Tuning a minibinder against 5-hydroxyisourate hydrolase

The target was bacterial 5-hydroxyisourate hydrolase, an enzyme of uric acid breakdown. The site consisted of beta strands, their neighbouring loops and a short helical stretch.

Target sequence: MDNHSSPITTHVLDTARGRPAAGIPVSLHLHSDGSWQELARGITNQDGKITDLLRESKLRPGRYRLTFETEIYLAQSGKPFFPEVEIVFEIHDPAQHYHVPGS

Starting minibinder, 65 residues: QLPEFAPKSSEVTKDKDGNYTGIVTLADPKNEDQPEQTMMIKAKSEEEAKEAIKQLLIVVELPAQ

The two are predicted to dock like this:
């Protein structure tokens, strides 16, 4: 892409099958005032990716949560007990958060 | 050039309501200064949490600023 369609992207791999995990609903929340405010939703594509989850060009500092609704995907494998996966991460001020200067 | 996060450690904890949380610490092995990230998987049993950790690998990428 010649621009970033989202400052956050994700990729989900089904390691048991050795293939991308397509069709997983994902939501993004920001922690605000003791609660989580939904910013965006998307669904993983055939490559197991979401590249257009948030249309903003920048992430402001804060605590974010990605929630992966894995229940339907895992139910296809006969395991109906995985209702969601959550990843919590923090964006700090414009200094390094997980950026690696590798040039 | 982007961070590559890989599983470093995992554990399963139980909350007061009897639910289990699988916690996977993700670290970039080529950059020790990269802040670690946490993947949390909610499950009804320890065995389910451990199995979910093995089945799905989730990578989150942020663009360089």
């Amino acid at each position: 892409m010649d621009n970033h369609s989202s400052p956050i992207t994700t990729h989900v791999l089904d390691t048991a099958r050795g293939r991308p995990a397509a069709g997983i609903p994902v939501s993004l929340h920001l922690h605000s005032d003791g609660s989580w405010q939904e910013l965006a939703r998307g669904i993983t594509n055939q490559d197991g990716k979401i590249t257009d989850l948030l249309r903003e060009s920048k992430l402001r500092p804060g605590r974010y949560r990605l929630t992966f609704e894995t229940e339907i995907y895992l139910a296809q494998s006969g395991k109906p007990f995985f209702p969601e996966v959550e990843i919590v991460f923090e964006i700090h001020d414009p200094a390094q958060h997980y950026h690696v200067p590798g040039s | 050039q982007l961070p590559e996060f890989a599983p470093k450690s995992s554990e399963v904890t139980k909350d007061k309501d009897g639910n289990y949380t699988g916690i996977v610490t993700l670290a970039d092995p080529k950059n020790e200064d990269q802040p670690e990230q946490t993947m949390m998987i909610k499950a009804k049993s320890e065995e389910e949490a451990k199995e979910a950790i093995k089945q799905l690998l989730i990578v989150v990428e942020l663009p360089a600023q």

All structures here were computed, and every verdict on binding came from a predicted score for the interface, with nothing measured. Each round changed the parent, meaning the best binder so far, and was judged against it. The starting design could not be placed reliably on the target.

Round 1 tried E48M, which was about level with the parent by the score. A flexible, nonpolar side chain replaced an acid in the binder's helix, but neither version had a dependable position on the target.

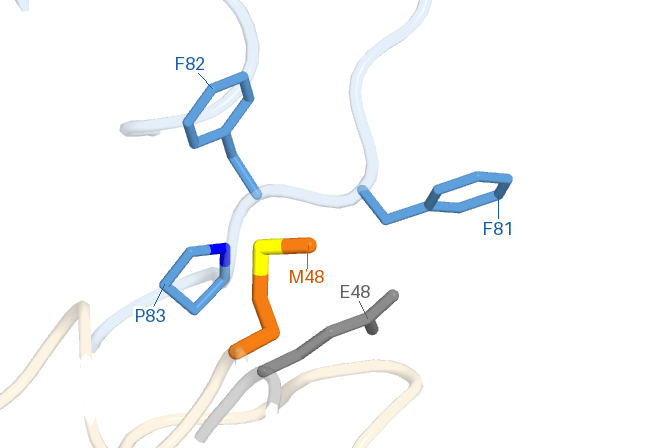
E48M with target Phe81, Phe82 and Pro83, showing the old side chain in gray, the new one in orange and target residues in blue. Only one of the repeated predictions is pictured each time, with dashes for its possible hydrogen bonds; some don't hold up in repeat predictions, and the text doesn't count them.

In round 2, P35G left the score essentially unchanged. Glycine allows far more backbone motion than proline, yet that freedom in the binder's third strand produced no settled complex.

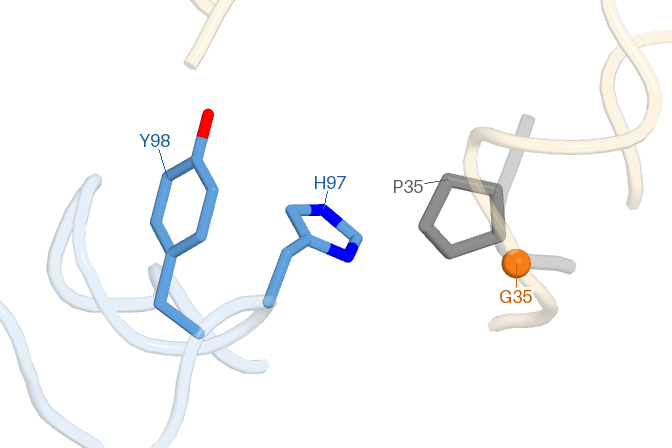
P35G with target His97 and Tyr98.

E51A, in round 3, scored on a par with the parent. Alanine suits a helix, and here it removed a negative charge from one, but the binder's placement stayed uncertain.

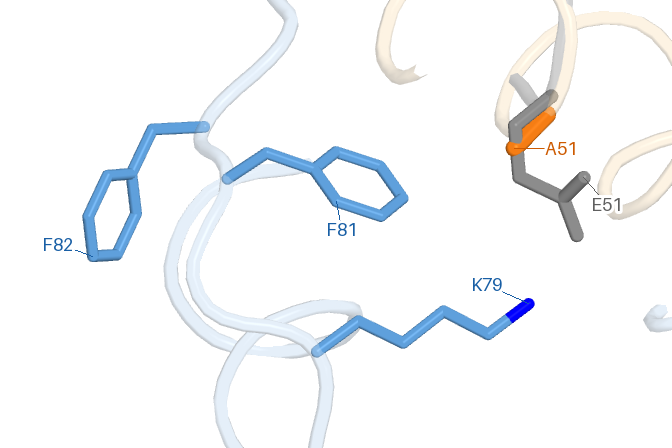
E51A with target Lys79, Phe81 and Phe82.

Round 4 introduced K42Y, which was inferior by the score. An aromatic ring replaced a positive charge in a binder loop. With neither design docked convincingly, contacts could not explain the decline.

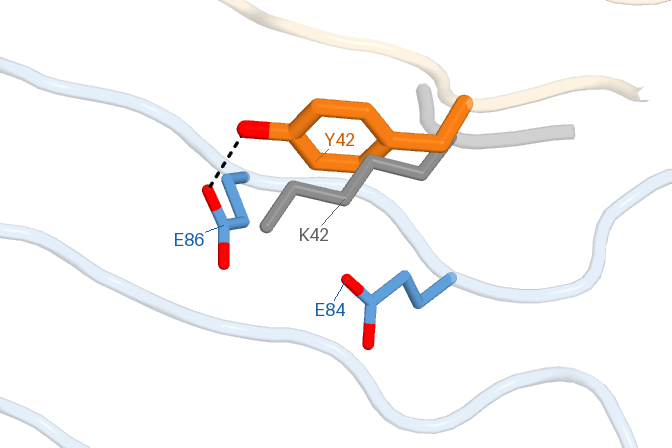
K42Y with target Glu84 and Glu86.

P3K followed in round 5 and made no appreciable difference to the score. Exchanging a rigid proline for lysine in the binder's N-terminal loop left the docking unresolved.

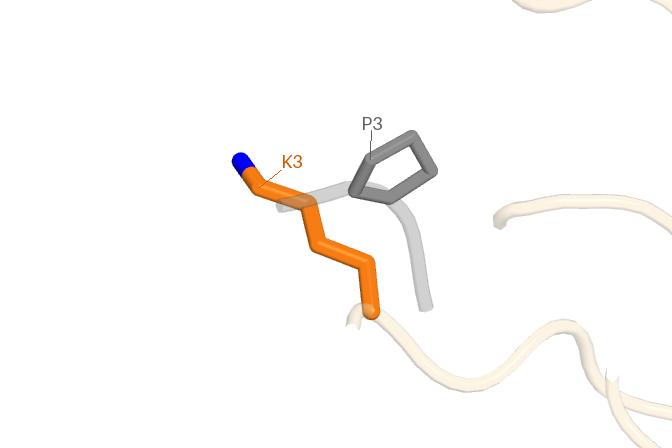
P3K, with the old binder superimposed on the new pose.

Round 6 tested V60T, and the score was much the same. Threonine kept valine's branched shape in the binder's fourth strand while adding a hydroxyl, and still no clear interface emerged.

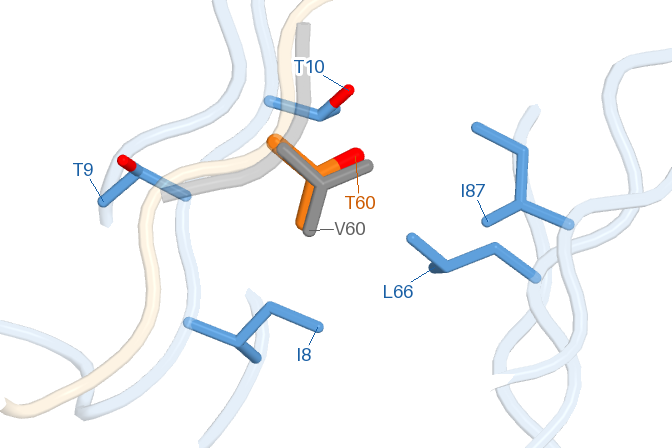
V60T with target Ile8, Thr9, Thr10, Leu66 and Ile87.

In round 7, E48H/L57D roughly tied with the parent. The pair took an acid from the binder's helix and put one in its fourth strand, without defining a binding mode. No mutation had been kept, so the starting design remained the parent.

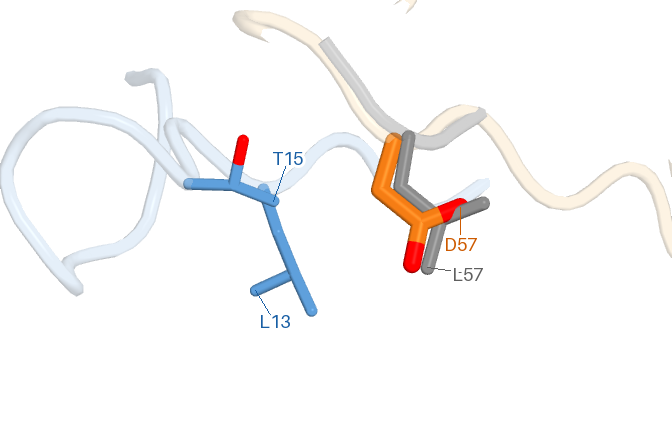
L57D with target Leu13 and Thr15.

Round 8 tried Q37M, which was superior by the score. Where the Gln37 binder had lacked a reliable placement, Met37 in the third strand now rested against target Ile87 and Phe89. Methionine resembles glutamine in length but has no polar amide to satisfy, so it was probably easier to bury against these hydrophobic residues. This design became the parent.

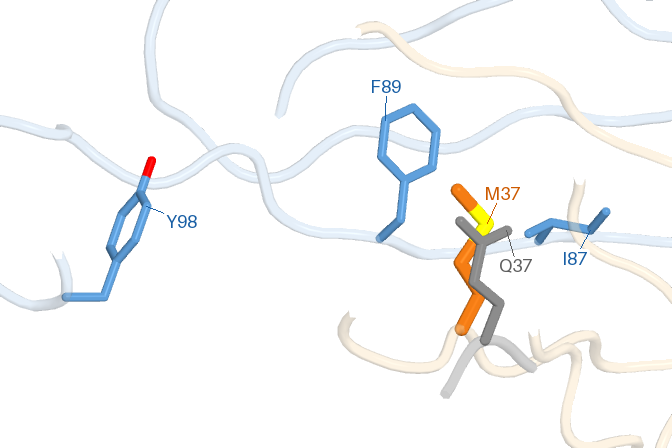
Q37M with target Ile87, Phe89 and Tyr98.

E48F/L56S, in round 9, proved inferior by the score. In the parent, binder Glu48 lay against target Phe81, and binder Leu56 against target Thr70 and Phe82. The variant no longer docked convincingly. Small, polar serine may have left leucine's space unfilled, although the effects of the two mutations could not be separated.

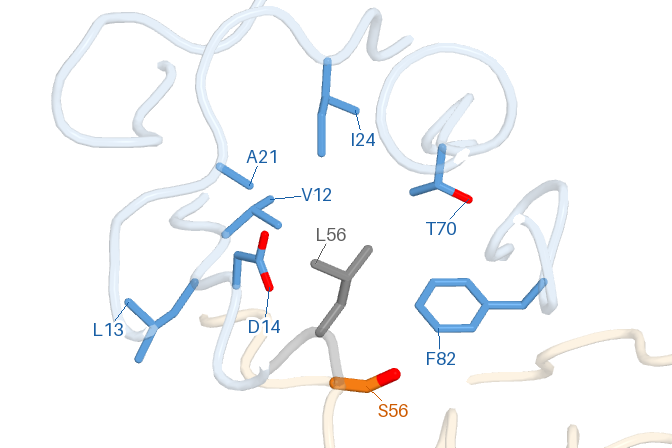
L56S with target residues including Val12, Thr70 and Phe82.

Round 10 tested M40P, and by the score it was far inferior. Binder Met40 had formed a main-chain hydrogen bond with target Glu86, the kind that joins neighbouring strands. Proline has no amide hydrogen and restricts the backbone, so it plausibly disrupted the pairing as this parent had arranged it. No dependable complex remained.

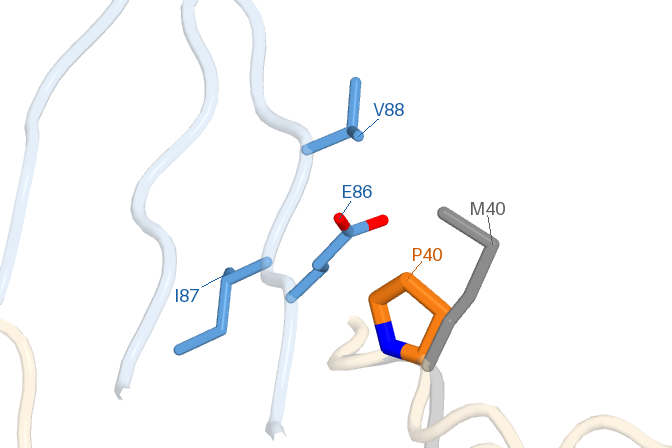
M40P with target Glu86, Ile87 and Val88.

In round 11, L62P was inferior to the parent by the score. Leu62, in the binder's C-terminal loop, had nestled against target Ile8 and Phe89, whereas the proline variant had no secure placement. Shorter hydrophobic reach and a stiffer backbone could both have contributed.

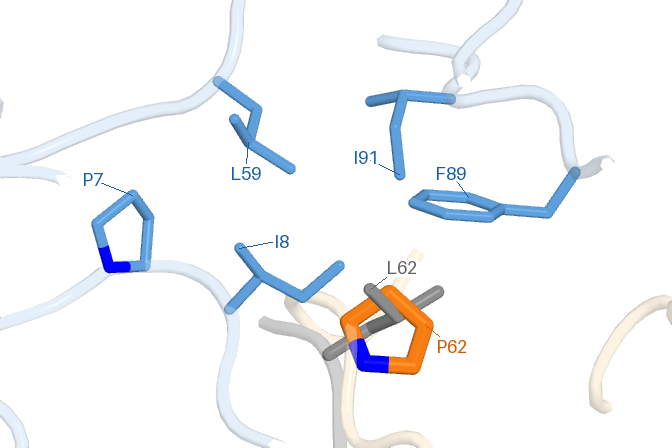
L62P with target Pro7, Ile8, Leu59, Phe89 and Ile91.

M39W came in round 12 and was far inferior by the score. Binder Met39 had fitted against target Val85 and Ile87, and with tryptophan the docking became uncertain. Both side chains are hydrophobic, which suggested a problem of shape: a broad, rigid indole may not fit where a slender methionine can bend.

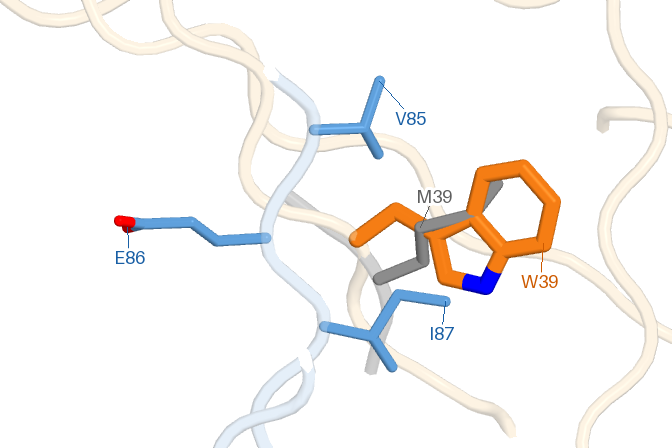
M39W with target Val85, Glu86 and Ile87.

Round 13 introduced K42R, which scored about even with the parent. Binder Arg42 kept both the positive charge of Lys42 and its main-chain hydrogen bond with target Glu84. Because that bond used no side-chain atoms, a conservative exchange had little apparent reason to matter. The parent still carried only Q37M.

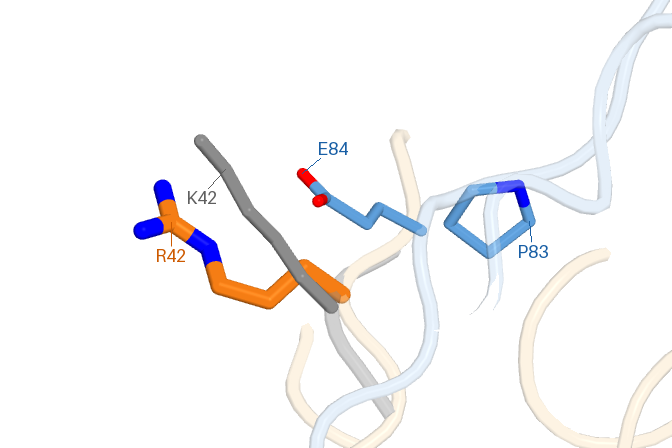
K42R with target Pro83 and Glu84.

In round 14, L2K was superior by the score and was carried forward. Neither leucine nor lysine at this binder loop position touched the target consistently. Elsewhere, binder Leu57 switched its packing from target Leu13 to Thr15, and binder Pro63 reached target Leu59. Binder Thr38 lost its main-chain bond with target Val88, and binder Val60 lost contact with target Ile8. Lysine may have suited an exposed position better, but these mixed changes did not clearly explain the gain.

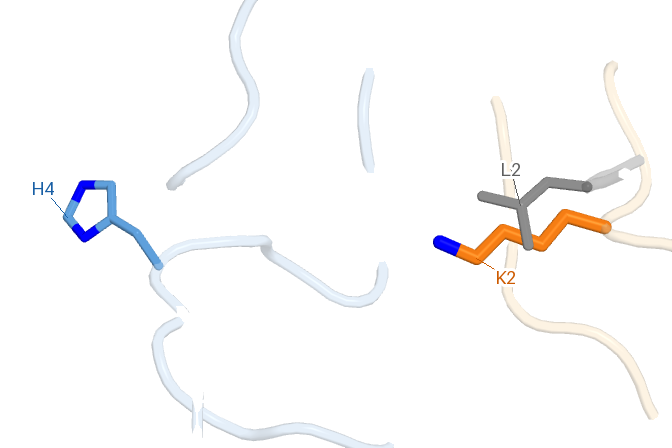
L2K with target His4.

Round 15 combined P35L/M40P, and the result was far superior by the score. Binder Pro35 had made no lasting contact, whereas Leu35 lay against target Ile87. At binder position 40, the main-chain bond with target Glu86 gave way to proline packing against target Pro83.

The neighbouring contacts moved too. Binder Thr38 took over the bond with target Glu86. Binder Met37 traded target Phe89 for Val85, binder Met39 traded target Ile87 for Phe82, and binder Ile41 left target Val85. The third strand had apparently slid along the target by about two residues, a step that keeps a strand's alternating side chains on the same face.

This offered a way to reconcile the result with round 10, where M40P alone had been damaging. In the new register, proline no longer had to pair with target Glu86, and Leu35 supplied another hydrophobic contact. P35L was never tested alone, however, and the parent had since gained L2K, so neither mutation could take the credit. Both were kept.

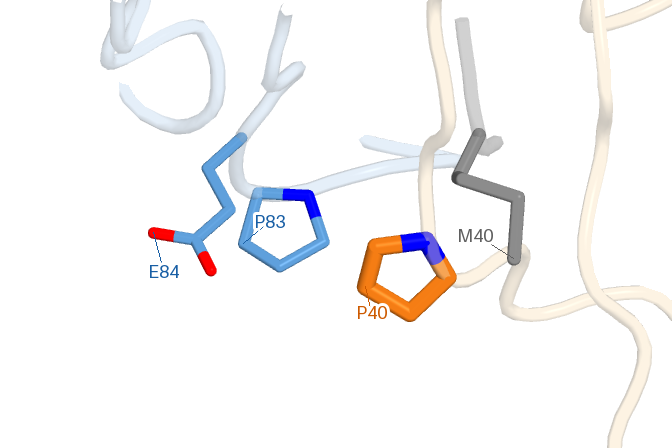
M40P with target Pro83 and Glu84, the old binder superimposed on the new pose.

K54D, in round 16, was comparable to the new parent by the score. Lysine and aspartate at this binder helix position both hydrogen-bonded to target Thr15 through their backbone, which probably explained why reversing the charge was tolerated. Binder Leu57 stopped packing against Thr15, and the mutation was not retained.

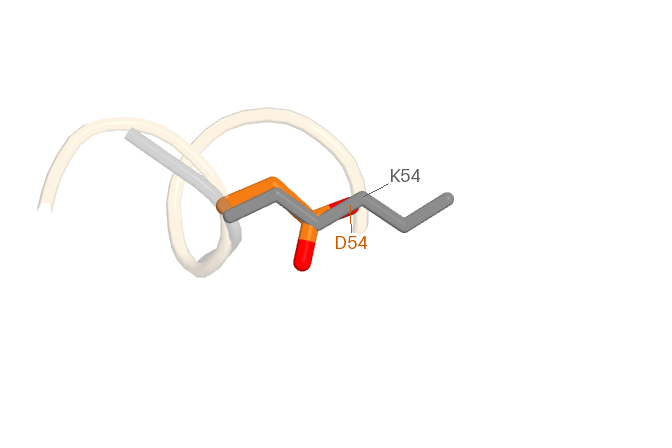
A close view of K54D.

Round 17 tried L56K/P63L, which the score rated far inferior. Binder Leu56 had sat among target Val12, Thr70, Tyr73, Leu74 and Phe82, while binder Pro63 had rested on target Pro7 and Leu59. The variant could not be placed reliably. Putting a charge into a largely nonpolar pocket was a likely cause, in keeping with the serine of round 9, but each change at position 56 came with a second mutation that might also have mattered.

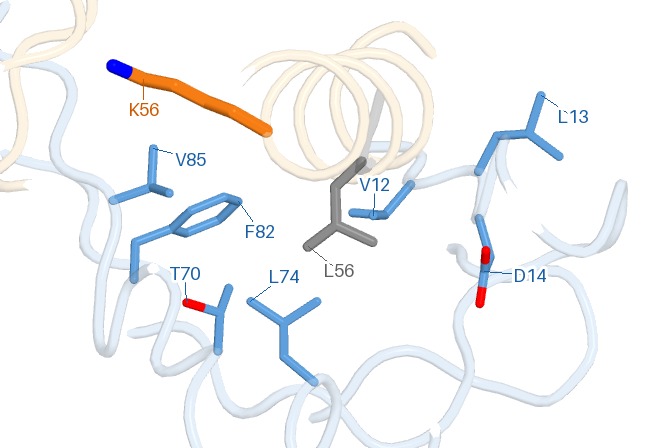
L56K with target residues including Val12, Thr70, Leu74 and Phe82, the variant superimposed on the parent's pose.

In round 18, K42A left the score about where it was. Binder Lys42 had formed a salt bridge with target Glu71, lain against target Phe81 and Pro83, and shared a main-chain bond with Phe81. Alanine gave up the salt bridge and packing, kept the main-chain bond and added a backbone hydrogen bond to target Lys79. As in round 13, the backbone seemed to matter most here, though the tyrosine of round 4 cautioned against assuming that any side chain would do. The parent was unchanged.

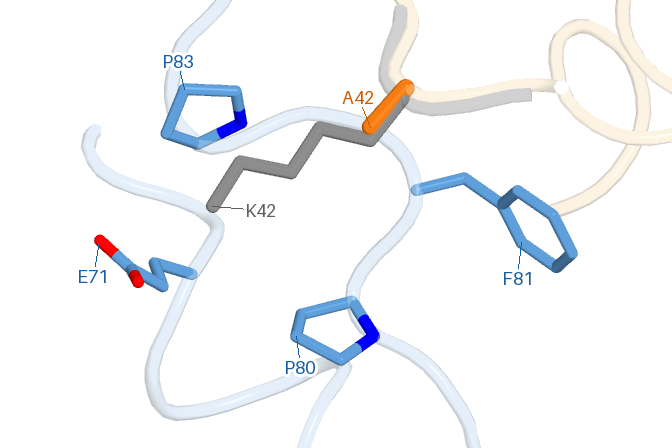
K42A with target Glu71, Pro80, Phe81 and Pro83.

The best design overall came from round 15 and carried L2K/P35L/Q37M/M40P. It was far superior to the start by the score, and its interface was predicted with confidence.

Final sequence: QKPEFAPKSSEVTKDKDGNYTGIVTLADPKNEDQLEMTMPIKAKSEEEAKEAIKQLLIVVELPAQ

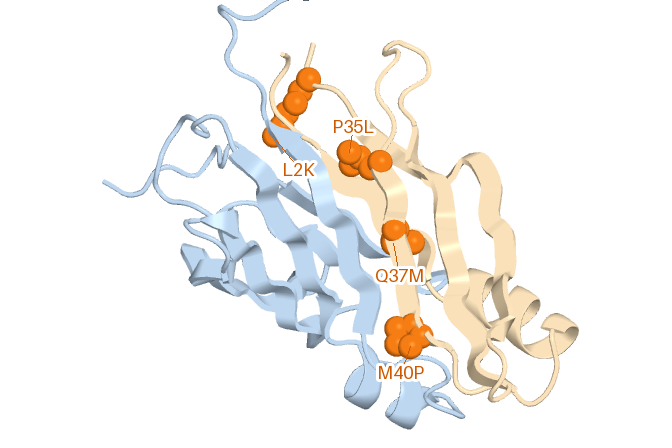
The final complex, with the target in pale blue, the binder in pale orange and side chains that differ from the start as orange spheres.

Taken together, the predictions favored a binder that paired its backbone with two target strands. Binder Leu57, Val59 and Glu61 bonded to target Leu13, His11 and Thr9, respectively, while binder Thr38 bonded to target Glu86. Binder Gln55 and Lys42 extended this pairing into the target's loops at Thr15 and Phe81, and in the final model binder Lys2 hydrogen-bonded to target Thr9 and the backbone of Ser6.

Along these strands, the predictions favored nonpolar side chains of moderate size. Binder Leu35, Met37 and Met39 covered target Ile87, Val85 and Phe82, with Met37 directly supported by a single mutation. Binder Leu56 occupied the pocket beside the target's helix, Ile58 met target Val12, Phe68 and Val85, Val60 met target Leu66, and Leu62 covered target Ile8 and Phe89. The positive charges at binder positions 42 and 54 each appeared dispensable.

The predictions argued against tryptophan at binder position 39, proline at 62 and, less certainly, tyrosine at 42 or a polar or charged residue at 56. Proline at 40 was disfavored where that position paired with the target's backbone, and favored only alongside Leu35, with the strand in its shifted register.